Reading the interface between an antibody Fv and an FMN reductase-like protein

The target is an NADPH-dependent FMN reductase-like domain-containing protein: MVSKNQWIQLMHLRRYVMAETPLKVMGLSGSIGRASKNGMLVDLALSKAESKGADVIFWDLQEKPLPLVGEEGCWSNPIVKEFQELAASCDAFLVSSPEYHGTMSGVMKNTFDWVYENHVGGKVFGLMSTLGGMSNSNTLNHMRIMLRWLHANPVSQQLALGHVKEAFAEDGSLVDETMDQRLENLVDSVLKTAEMYRSS

The starting design is this Fv: VH: EVKLVESGGGLGQPGGSLRLSCATSGFPFFDFNFNWARQPPGKALEWLGFILNKKNGETTEYSASVKGRFTISRDNSQGILYLQMNTLRAEDSATYYCARNKGFLLAYWGQGTSVTVSS VL: DVLMTQTPLSLPVSLGDQASISCRFSQSIEDDEGNNFVEWYLQKSGQSPKLLIYKASNRFSGVPDRFSGSGSGTDFTLKISRVEAEDLGVYYCFQTFDPTFTFGGGTKLEIK

A model of the two together, with the target as the first chain:
């Protein structure tokens, strides 16, 4: 039986996330494979956002690859234009990069090489990283530098998921309940902040 | 791709029991709330109940028409939603649907499974 | 319990007509911040229901702008500005203000 207090809390979230229109949230992975551990983390973050009522989009690099800047024809590539327009239509972003050599992946950097202030400026970001070993915040710090140049607004909450090969249970949840709660808090902060910005 | 598929329908006896299943795929099941609804032949949709996600304690709520006879449960490891129907009545004859929430919106529906309770 | 009345039960139309469907509640379902948790669903023959409108007036993703919802408190309306063949079926209002959710009785939109 749903308690009165639980229903009141759920009603507050419904009012918030579903104010005028659902918040639109794009997931971006710094690995090409959506089924990679990094892609799984982005999908889990998007799932939490959708369970709270947001519209979610995962940009799947296997289906819609982005060229390297400088490749032949890159400036007229219709997939790049589609990516830019979709990003411009979103209110918020949930982004994860594997850490390679102390920083974000080349895939993550190339993805953000294609967007500009008019696509992502002023928009809210939630940042994550995946690591094979012990977690740290190097990749997250470098992504914050990149986003500052784009005039974007990452929330203070973040998640560095270490020992990533063992991090997921069979049901797709995070094995570590503390990490799952951190992910939940990150998503909540992104949705709250994005709604505050669009309603001001 | 979000998929929901109901099964376990068929013929039931008055006073008997049936258990319906809703097999899901394409999303992390444990994060979502679910609903059951039904539609008797040629009649209106009827909401039966919901079950909240794992974080919210998997708490259930039921319509007055089925409260005390029907039980909604979920298996988060298998990604399966259940409807246990006890003390069946002829008026329980209907097509039964499961639906996954987006927030509390019934955004994704299965195709339905038919239940007939003999007269 | 809040009683819920949907009218009409049957709405015959010609293609291109406007259509208007009403959902009325015995008491207000507006919350203290002015939100009306009323939704509209369309069920086409042989199909599962599809969400059209939420919070009384907001179109769900992919829903054409010929669909509009309005109302507050006790009286709610779904309008279709120019009925197309794909709009035929049964329309339901649905409340999620109270945790014991309820559907309206349905309105069959059909060709006269």
């Amino acid at each position: 039986m749903v308690s009165k207090n639980q229903w009141i809390q759920l009603m507050h979230l419904r009012r918030y996330v579903m104010a005028e229109t659902p918040l639109k949230v794009m997931g971006l992975s710094g690995s090409i494979g959506r089924a990679s551990k990094n892609g799984m983390l982005v999908d889990l973050a998007l799932s939490k956002a959708e369970s709270k009522g947001a519209d979610v989009i995962f940009w799947d690099l296997q289906e819609k690859p982005l060229p390297l800047v400088g490749e032949e024809g890159c400036w007229s590539n219709p997939i790049v234009k589609e990516f830019q327009e979709l990003a411009a239509s979103c209110d918020a972003f949930l982004v994860s990069s594997p850490e390679y050599h102390g920083t974000m992946s080349g895939v993550m950097k190339n993805t953000f090489d294609w967007v500009y202030e008019n696509h992502v400026g002023g928009k809210v970001f939630g940042l994550m990283s995946t690591l094979g070993g012990m977690s740290n915040s190097n990749t997250l710090n470098h992504m914050r530098i990149m986003l500052r140049w784009l005039h974007a607004n990452p929330v203070s909450q973040q998640l560095a998921l270490g020992h990533v090969k063992e991090a997921f249970a069979e049901d797709g949840s995070l094995v570590d309940e503390t990490m799952d709660q951190r992910l939940e808090n990150l998503v909540d902060s992104v949705l709250k902040t994005a709604e505050m910005y669009r309603s001001s | 791709e979000v998929k929901l598929v109901e099964s376990g329908g068929g013929l039931g006896q008055p006073g008997g029991s049936l258990r319906l299943s809703c097999a899901t795929s394409g999303f992390p099941f444990f994060d979502f709330n679910f609903n059951w609804a039904r539609q008797p032949p040629g009649k209106a949709l009827e909401w039966l109940g919901f079950i909240l996600n794992k974080k919210n304690g998997e708490t259930t709520e039921y319509s007055a028409s089925v409260k005390g006879r029907f039980t909604i449960s979920r298996d988060n490891s298998q990604g399966i939603l259940y409807l246990q129907m006890n003390t069946l009545r002829a008026e329980d004859s209907a097509t039964y649907y499961c639906a996954r929430n987006k927030g509390f919106l019934l955004a994704y529906w299965g195709q339905g499974t038919s239940v007939t309770v003999s007269s | 319990d809040v009683l819920m009345t949907q009218t009409p039960l049957s709405l015959p139309v010609s293609l291109g007509d406007q259509a208007s469907i009403s959902c009325r509640f015995s008491q207000s379902i507006e919350d203290d911040e002015g939100n009306n948790f009323v939704e509209w669903y369309l069920q086409k023959s042989g199909q599962s229901p599809k969400l059209l409108i939420y919070k009384a007036s907001n179109r769900f993703s992919g829903v054409p702008d010929r669909f509009s919802g309005s109302g507050s408190g006790t009286d709610f309306t779904l309008k279709i500005s120019r009925v197309e063949a794909e709009d035929l079926g049964v329309y339901y209002c649905f409340q999620t203000f109270d945790p014991t959710f309820t559907f309206g009785g349905g309105t069959k939109l059909e060709i006269k």

All structures and binding effects here are computed and would need experimental confirmation. Binder residues are marked VH or VL and numbered sequentially along each chain; unmarked residues belong to the target.

At the start, VH CDR-H1 lies along the target helix running from L44 to S51, and CDR-H3 reaches E50, S51 and D55. Both chains meet the N-terminal helix, which presents W7, L10, M11, R14 and R15. Each variant is made from, and compared with, the current best design, called the incumbent.

Problem 1. What follows from VH G103I in CDR-H3 together with VL D32E in CDR-L1?

Solution. The modelled interface deteriorates sharply. VL E32 keeps the salt bridge to R15, but VH I103 trades glycine's backbone hydrogen bond with S51 for contact with V17, and VH D31 loses K48. A branched side chain may crowd this spot, though the swaps are not separated.

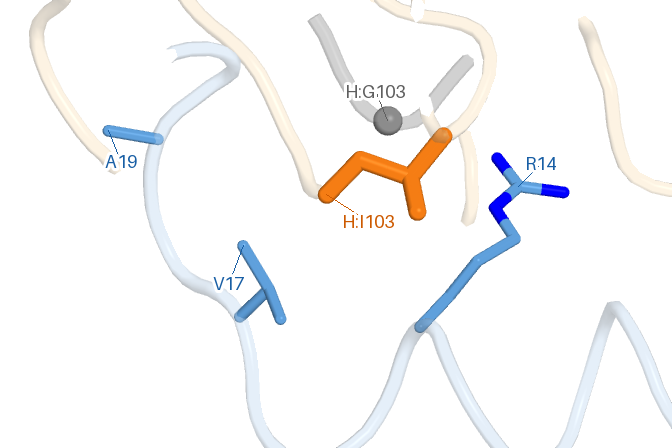
VH G103I near target R14, V17 and A19, with the old side chain gray, the new one orange and target residues blue. Dashes in these pictures mark polar contacts in a single prediction; the text counts only contacts that most of the models share.

Problem 2. How does the design fare with VL I29M in CDR-L1 and VL F101Q in CDR-L3?

Solution. It is predicted to bind better and becomes the incumbent. VL position 29 has no steady target contact with either residue, and VL Q101 only grazes W7, which the phenylalanine lay against. Meanwhile VH F50 gains W7 and VH F104 gains M11. Repacking around the helix may help, but neither swap can be credited alone.

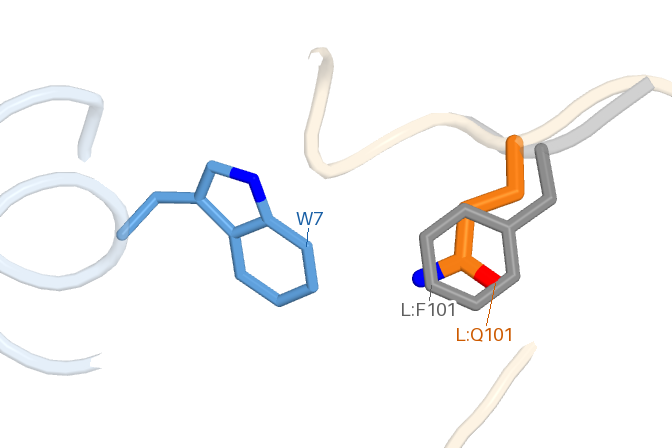
VL F101Q beside target W7.

Problem 3. What does VH P28H do in CDR-H1?

Solution. Computed binding goes up greatly, and the swap is carried forward. Proline rested against S47; histidine covers both L44 and S47 and hydrogen-bonds to D43. Its ring offers a flat surface and a hydrogen-bond donor, which plausibly suits a nonpolar patch bordered by a carboxylate.

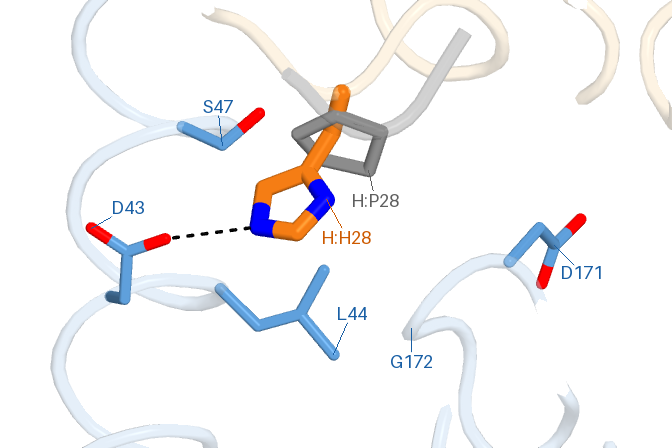
VH P28H with target D43, L44, S47, D171 and G172.

Problem 4. What happens with VH F30L in CDR-H1 and VL P99G in CDR-L3?

Solution. The pair is predicted to be very damaging. VH F30 filled the space between L44 and D171–S173, which leucine hardly reaches. VL G99 keeps little of proline's contact with W7, and the binder shifts on the target. Lost nonpolar surface at either site, or a looser CDR-L3, could be responsible.

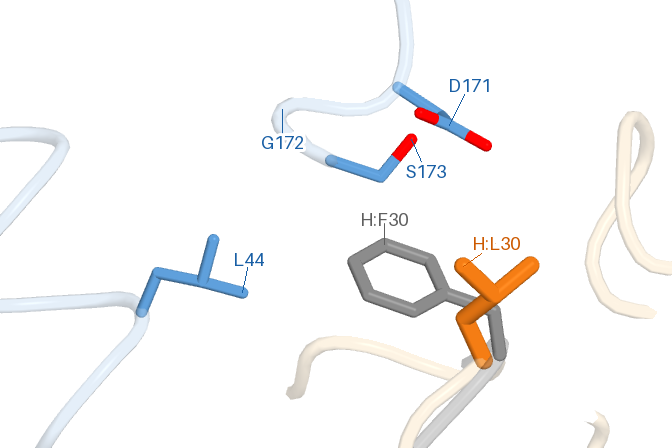
VH F30L with target L44, D171, G172 and S173.

Problem 5. What comes of VH L52F in CDR-H2 with VL F37L in CDR-L1?

Solution. Computed binding is about level, so the incumbent stays. VH F52 keeps L10 and adds W7, while VL L37 lets go of M11. A gain and a loss may cancel, or both may matter little.

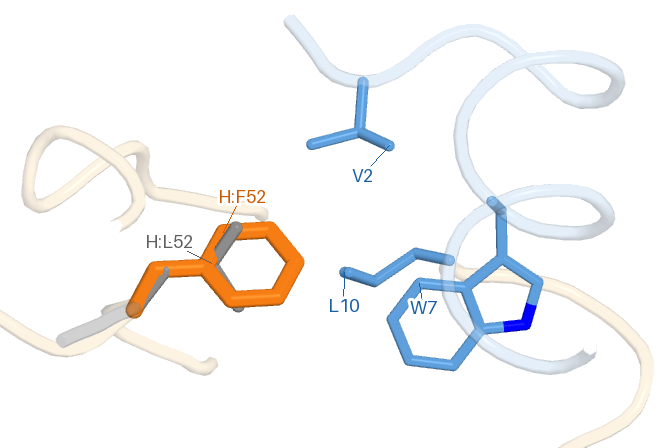
VH L52F with target V2, W7 and L10.

Problem 6. How does the interface respond to VH D31E in CDR-H1 and VH G103Q in CDR-H3?

Solution. These swaps are expected to reduce affinity greatly. VH E31 still pairs with K48, but loses aspartate's hydrogen bonds to S47 and S51 and sits near acidic D180 as well as E184. VH Q103 keeps the backbone bond to S51 while pressing against R14, M18 and K52. Repulsion and crowding are both plausible causes.

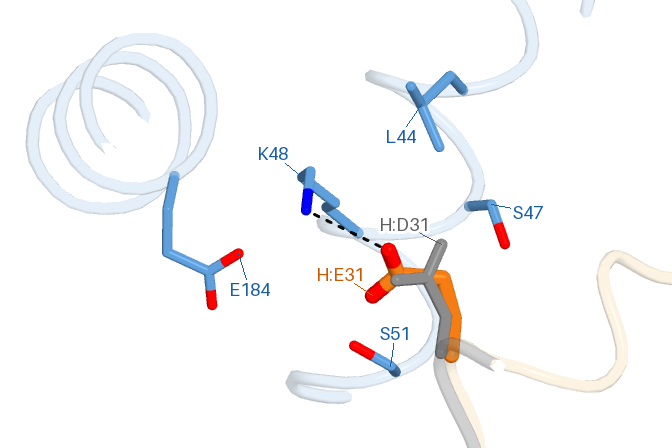
VH D31E with target L44, S47, K48, S51 and E184.

Problem 7. What is the effect of VH N33I in CDR-H1 plus VH N56D in CDR-H2?

Solution. The modelled interface improves, making this variant the incumbent. VH N56 only brushed L10, whereas aspartate lies against it and forms a salt bridge with R14. VH I33 lightly touches M11 and R14, where asparagine had no steady contact, and VH F104 leaves W7 and L10 and gains M18. The charge pairing looks favorable, but the gain belongs to the two swaps together.

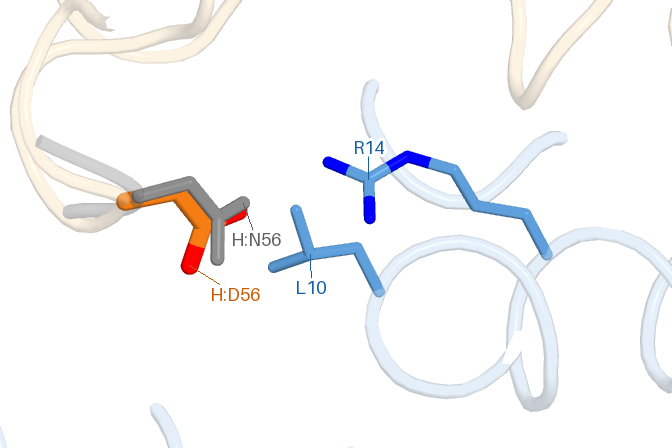
VH N56D with target L10 and R14.

Problem 8. Where do VH G103T in CDR-H3 and VL F37Y in CDR-L1 take the design?

Solution. It is predicted to bind much worse. VH T103 meets R14 and K52 but loses the backbone bond to S51, and VL Y37 contacts M11 in place of R15. Threonine is branched like isoleucine and may crowd the same spot, although the tyrosine could contribute.

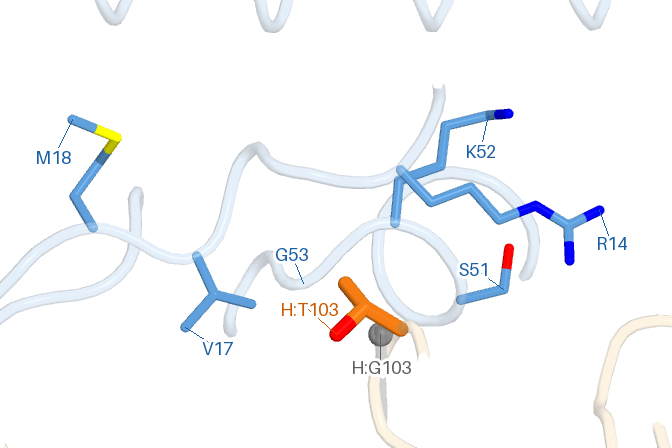
VH G103T among target R14, V17, M18, S51, K52 and G53.

Problem 9. What does VL K55Q change in CDR-L2?

Solution. The swap is predicted to be tolerated, with no gain, and is not kept. Lysine's hydrogen bond to the R15 backbone gives way to faint contact with R15 and A19, while VL Y54 gains a bond to the M18 backbone. The lysine's bond appears dispensable or replaceable.

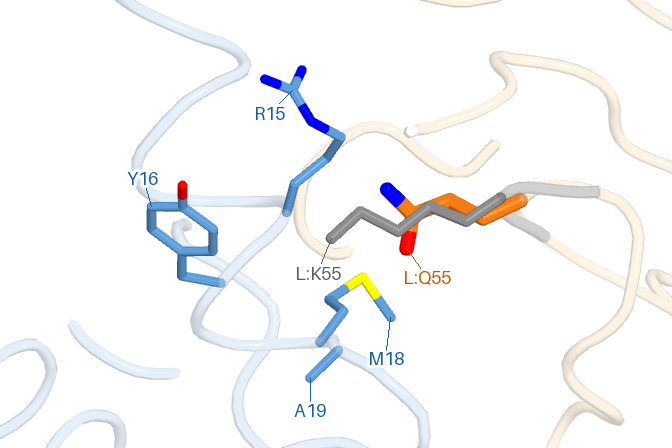
VL K55Q with target R15, Y16, M18 and A19.

Problem 10. How does VL T96E in CDR-L3 compare with the incumbent?

Solution. Computed binding hardly moves, and threonine stays. Glutamate keeps the backbone hydrogen bond to W7 and adds a salt bridge with R15, but VL K55 and VL N58 lose their bonds to the target backbone. Those losses, or the cost of stripping water from the charges, may offset the new pairing.

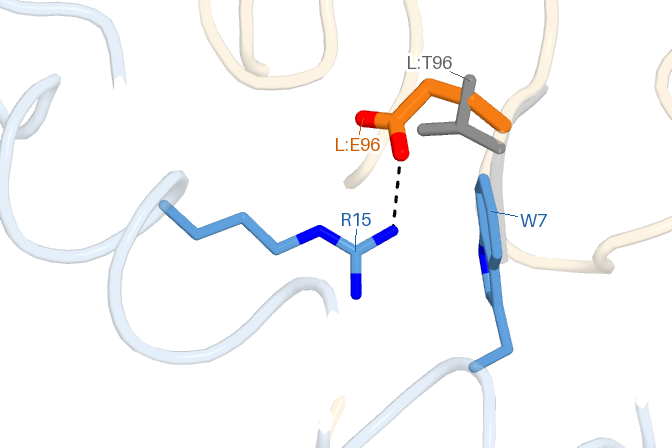
VL T96E with target W7 and R15.

Problem 11. What results from VH D56N in CDR-H2 with VL F60Y in CDR-L2?

Solution. The modelled interface is about as good, and the incumbent stands. VH N56 gives up the R14 salt bridge and most contact with L10; VL position 60 stays clear of the target. Unless the tyrosine compensates indirectly, the salt bridge is not essential, and VH I33 may have mattered more in Problem 7 than its light contacts suggest.

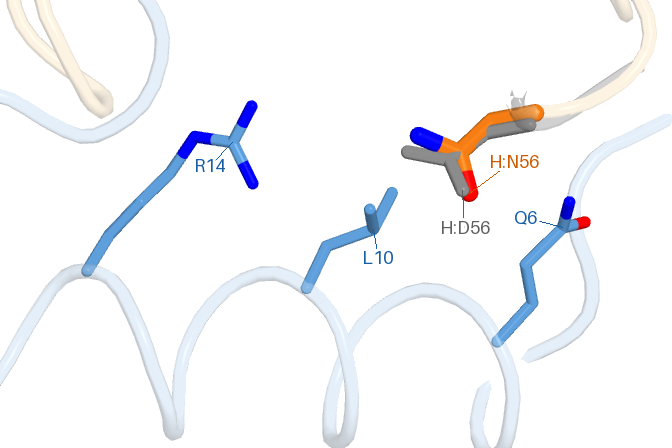
VH D56N with target Q6, L10 and R14.

Problem 12. What does VH H28A do in CDR-H1?

Solution. Computed binding goes down. Alanine loses the D43 hydrogen bond and the L44 contact, and scarcely reaches S47. With both proline and alanine ranking below histidine, reach and hydrogen bonding seem to be what this site rewards.

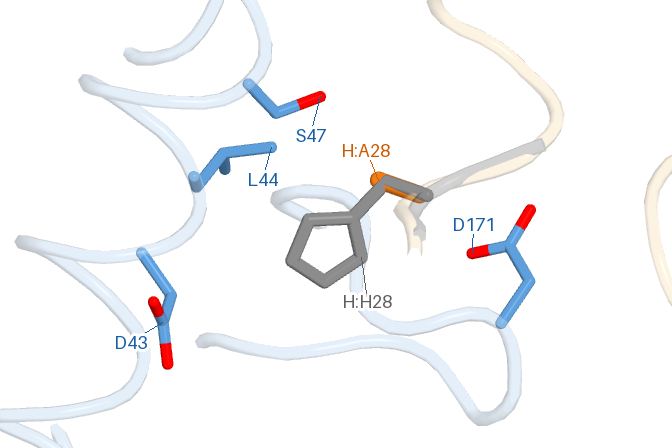
VH H28A with target D43, L44, S47 and D171.

Problem 13. How do VH G103S in CDR-H3 and VL N58L in CDR-L2 fare?

Solution. They are expected to reduce affinity. VH S103 keeps the S51 backbone bond and touches M18, which VH F104 loses. VL L58 lies against A19 and E20 but cannot make asparagine's hydrogen bond to the A19 backbone. Either swap may be costly. Since serine and glutamine both retain the S51 bond, its loss cannot explain every setback involving VH G103.

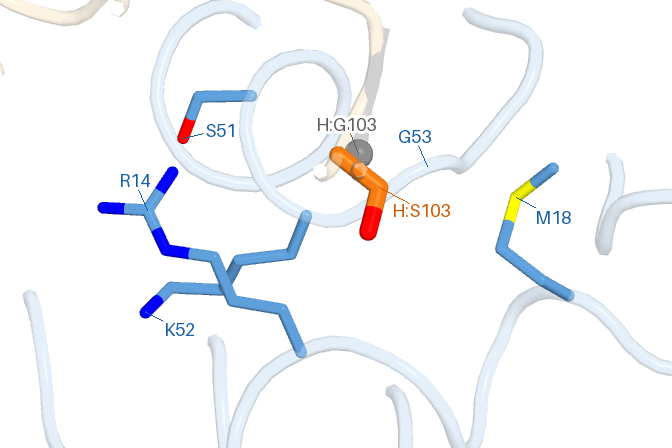
VH G103S among target R14, M18, S51, K52 and G53.

Problem 14. What follows from VH R100Y in CDR-H3 and VL Y54S in the framework?

Solution. The variant is predicted to bind far worse. VH Y100 cannot replace arginine's salt bridge with E50. VL S54 loses tyrosine's contact with M18 and its hydrogen bonds to the A19 and E20 backbone, probably being too short. How the cost divides between them is unknown.

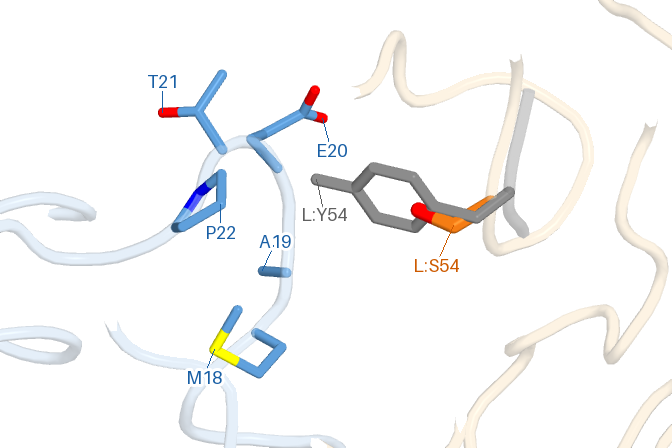
VL Y54S with target M18, A19, E20, T21 and P22.

Problem 15. What happens with VH F32T in CDR-H1 and VL T96Q in CDR-L3?

Solution. The modelled interface deteriorates greatly. VH F32 lay across E50 and S51; threonine only skims S51, and neighboring VH D31 loses its bond to S47. VL Q96 keeps the backbone bond to W7, and glutamate was tolerated there, so the missing ring is the likelier cause.

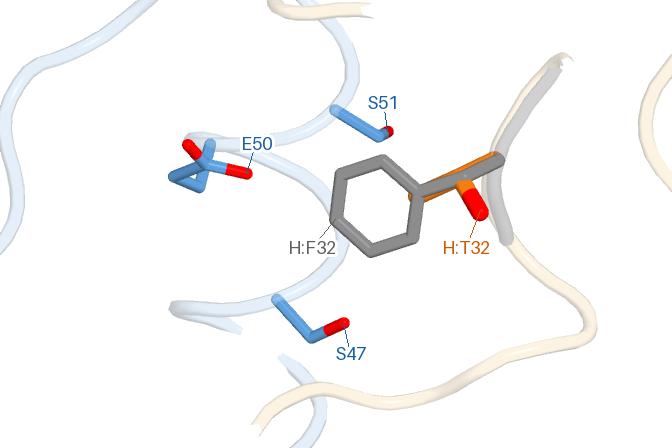
VH F32T with target S47, E50 and S51.

The best design overall is the variant from Problem 7, carrying VH P28H, N33I and N56D with VL I29M and F101Q. It is predicted to bind far better than the start, with a confidently modelled interface.

Its sequence is: VH: EVKLVESGGGLGQPGGSLRLSCATSGFHFFDFIFNWARQPPGKALEWLGFILNKKDGETTEYSASVKGRFTISRDNSQGILYLQMNTLRAEDSATYYCARNKGFLLAYWGQGTSVTVSS VL: DVLMTQTPLSLPVSLGDQASISCRFSQSMEDDEGNNFVEWYLQKSGQSPKLLIYKASNRFSGVPDRFSGSGSGTDFTLKISRVEAEDLGVYYCFQTFDPTQTFGGGTKLEIK

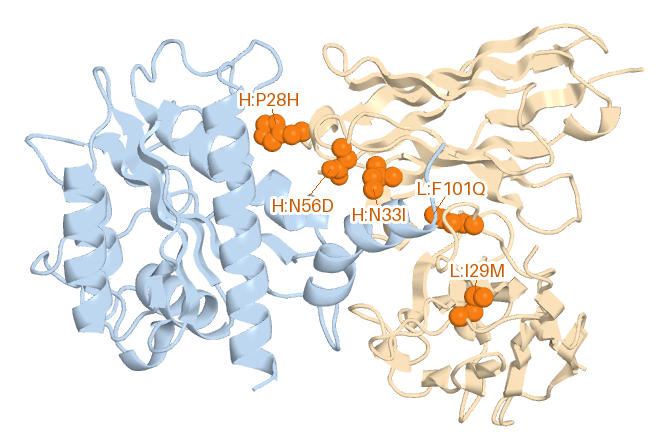
The final complex, with the target pale blue, the binder pale orange and side chains that differ from the start as orange spheres.

The predictions favor a close fit of CDR-H1 along the D43–S51 helix. The clearest preference is histidine at VH 28, bonding to D43 while covering L44 and S47. Evidence from paired swaps also supports aromatic rings at VH 30 and VH 32, a short acid at VH 31 facing S47 and K48, arginine at VH 100 for E50, and glycine at VH 103. Around the N-terminal helix, the favored design has VH I33, proline at VL 99 against W7, and tyrosine at VL 54 reaching M18–E20.

The predictions argue against adding a side chain at VH 103, shrinking the rings that lie on the target, or lengthening the acid near D180 and E184. VL 55, VL 96 and probably VH 56 allow some freedom, and a salt bridge to R14 or R15 does not by itself ensure better predicted binding.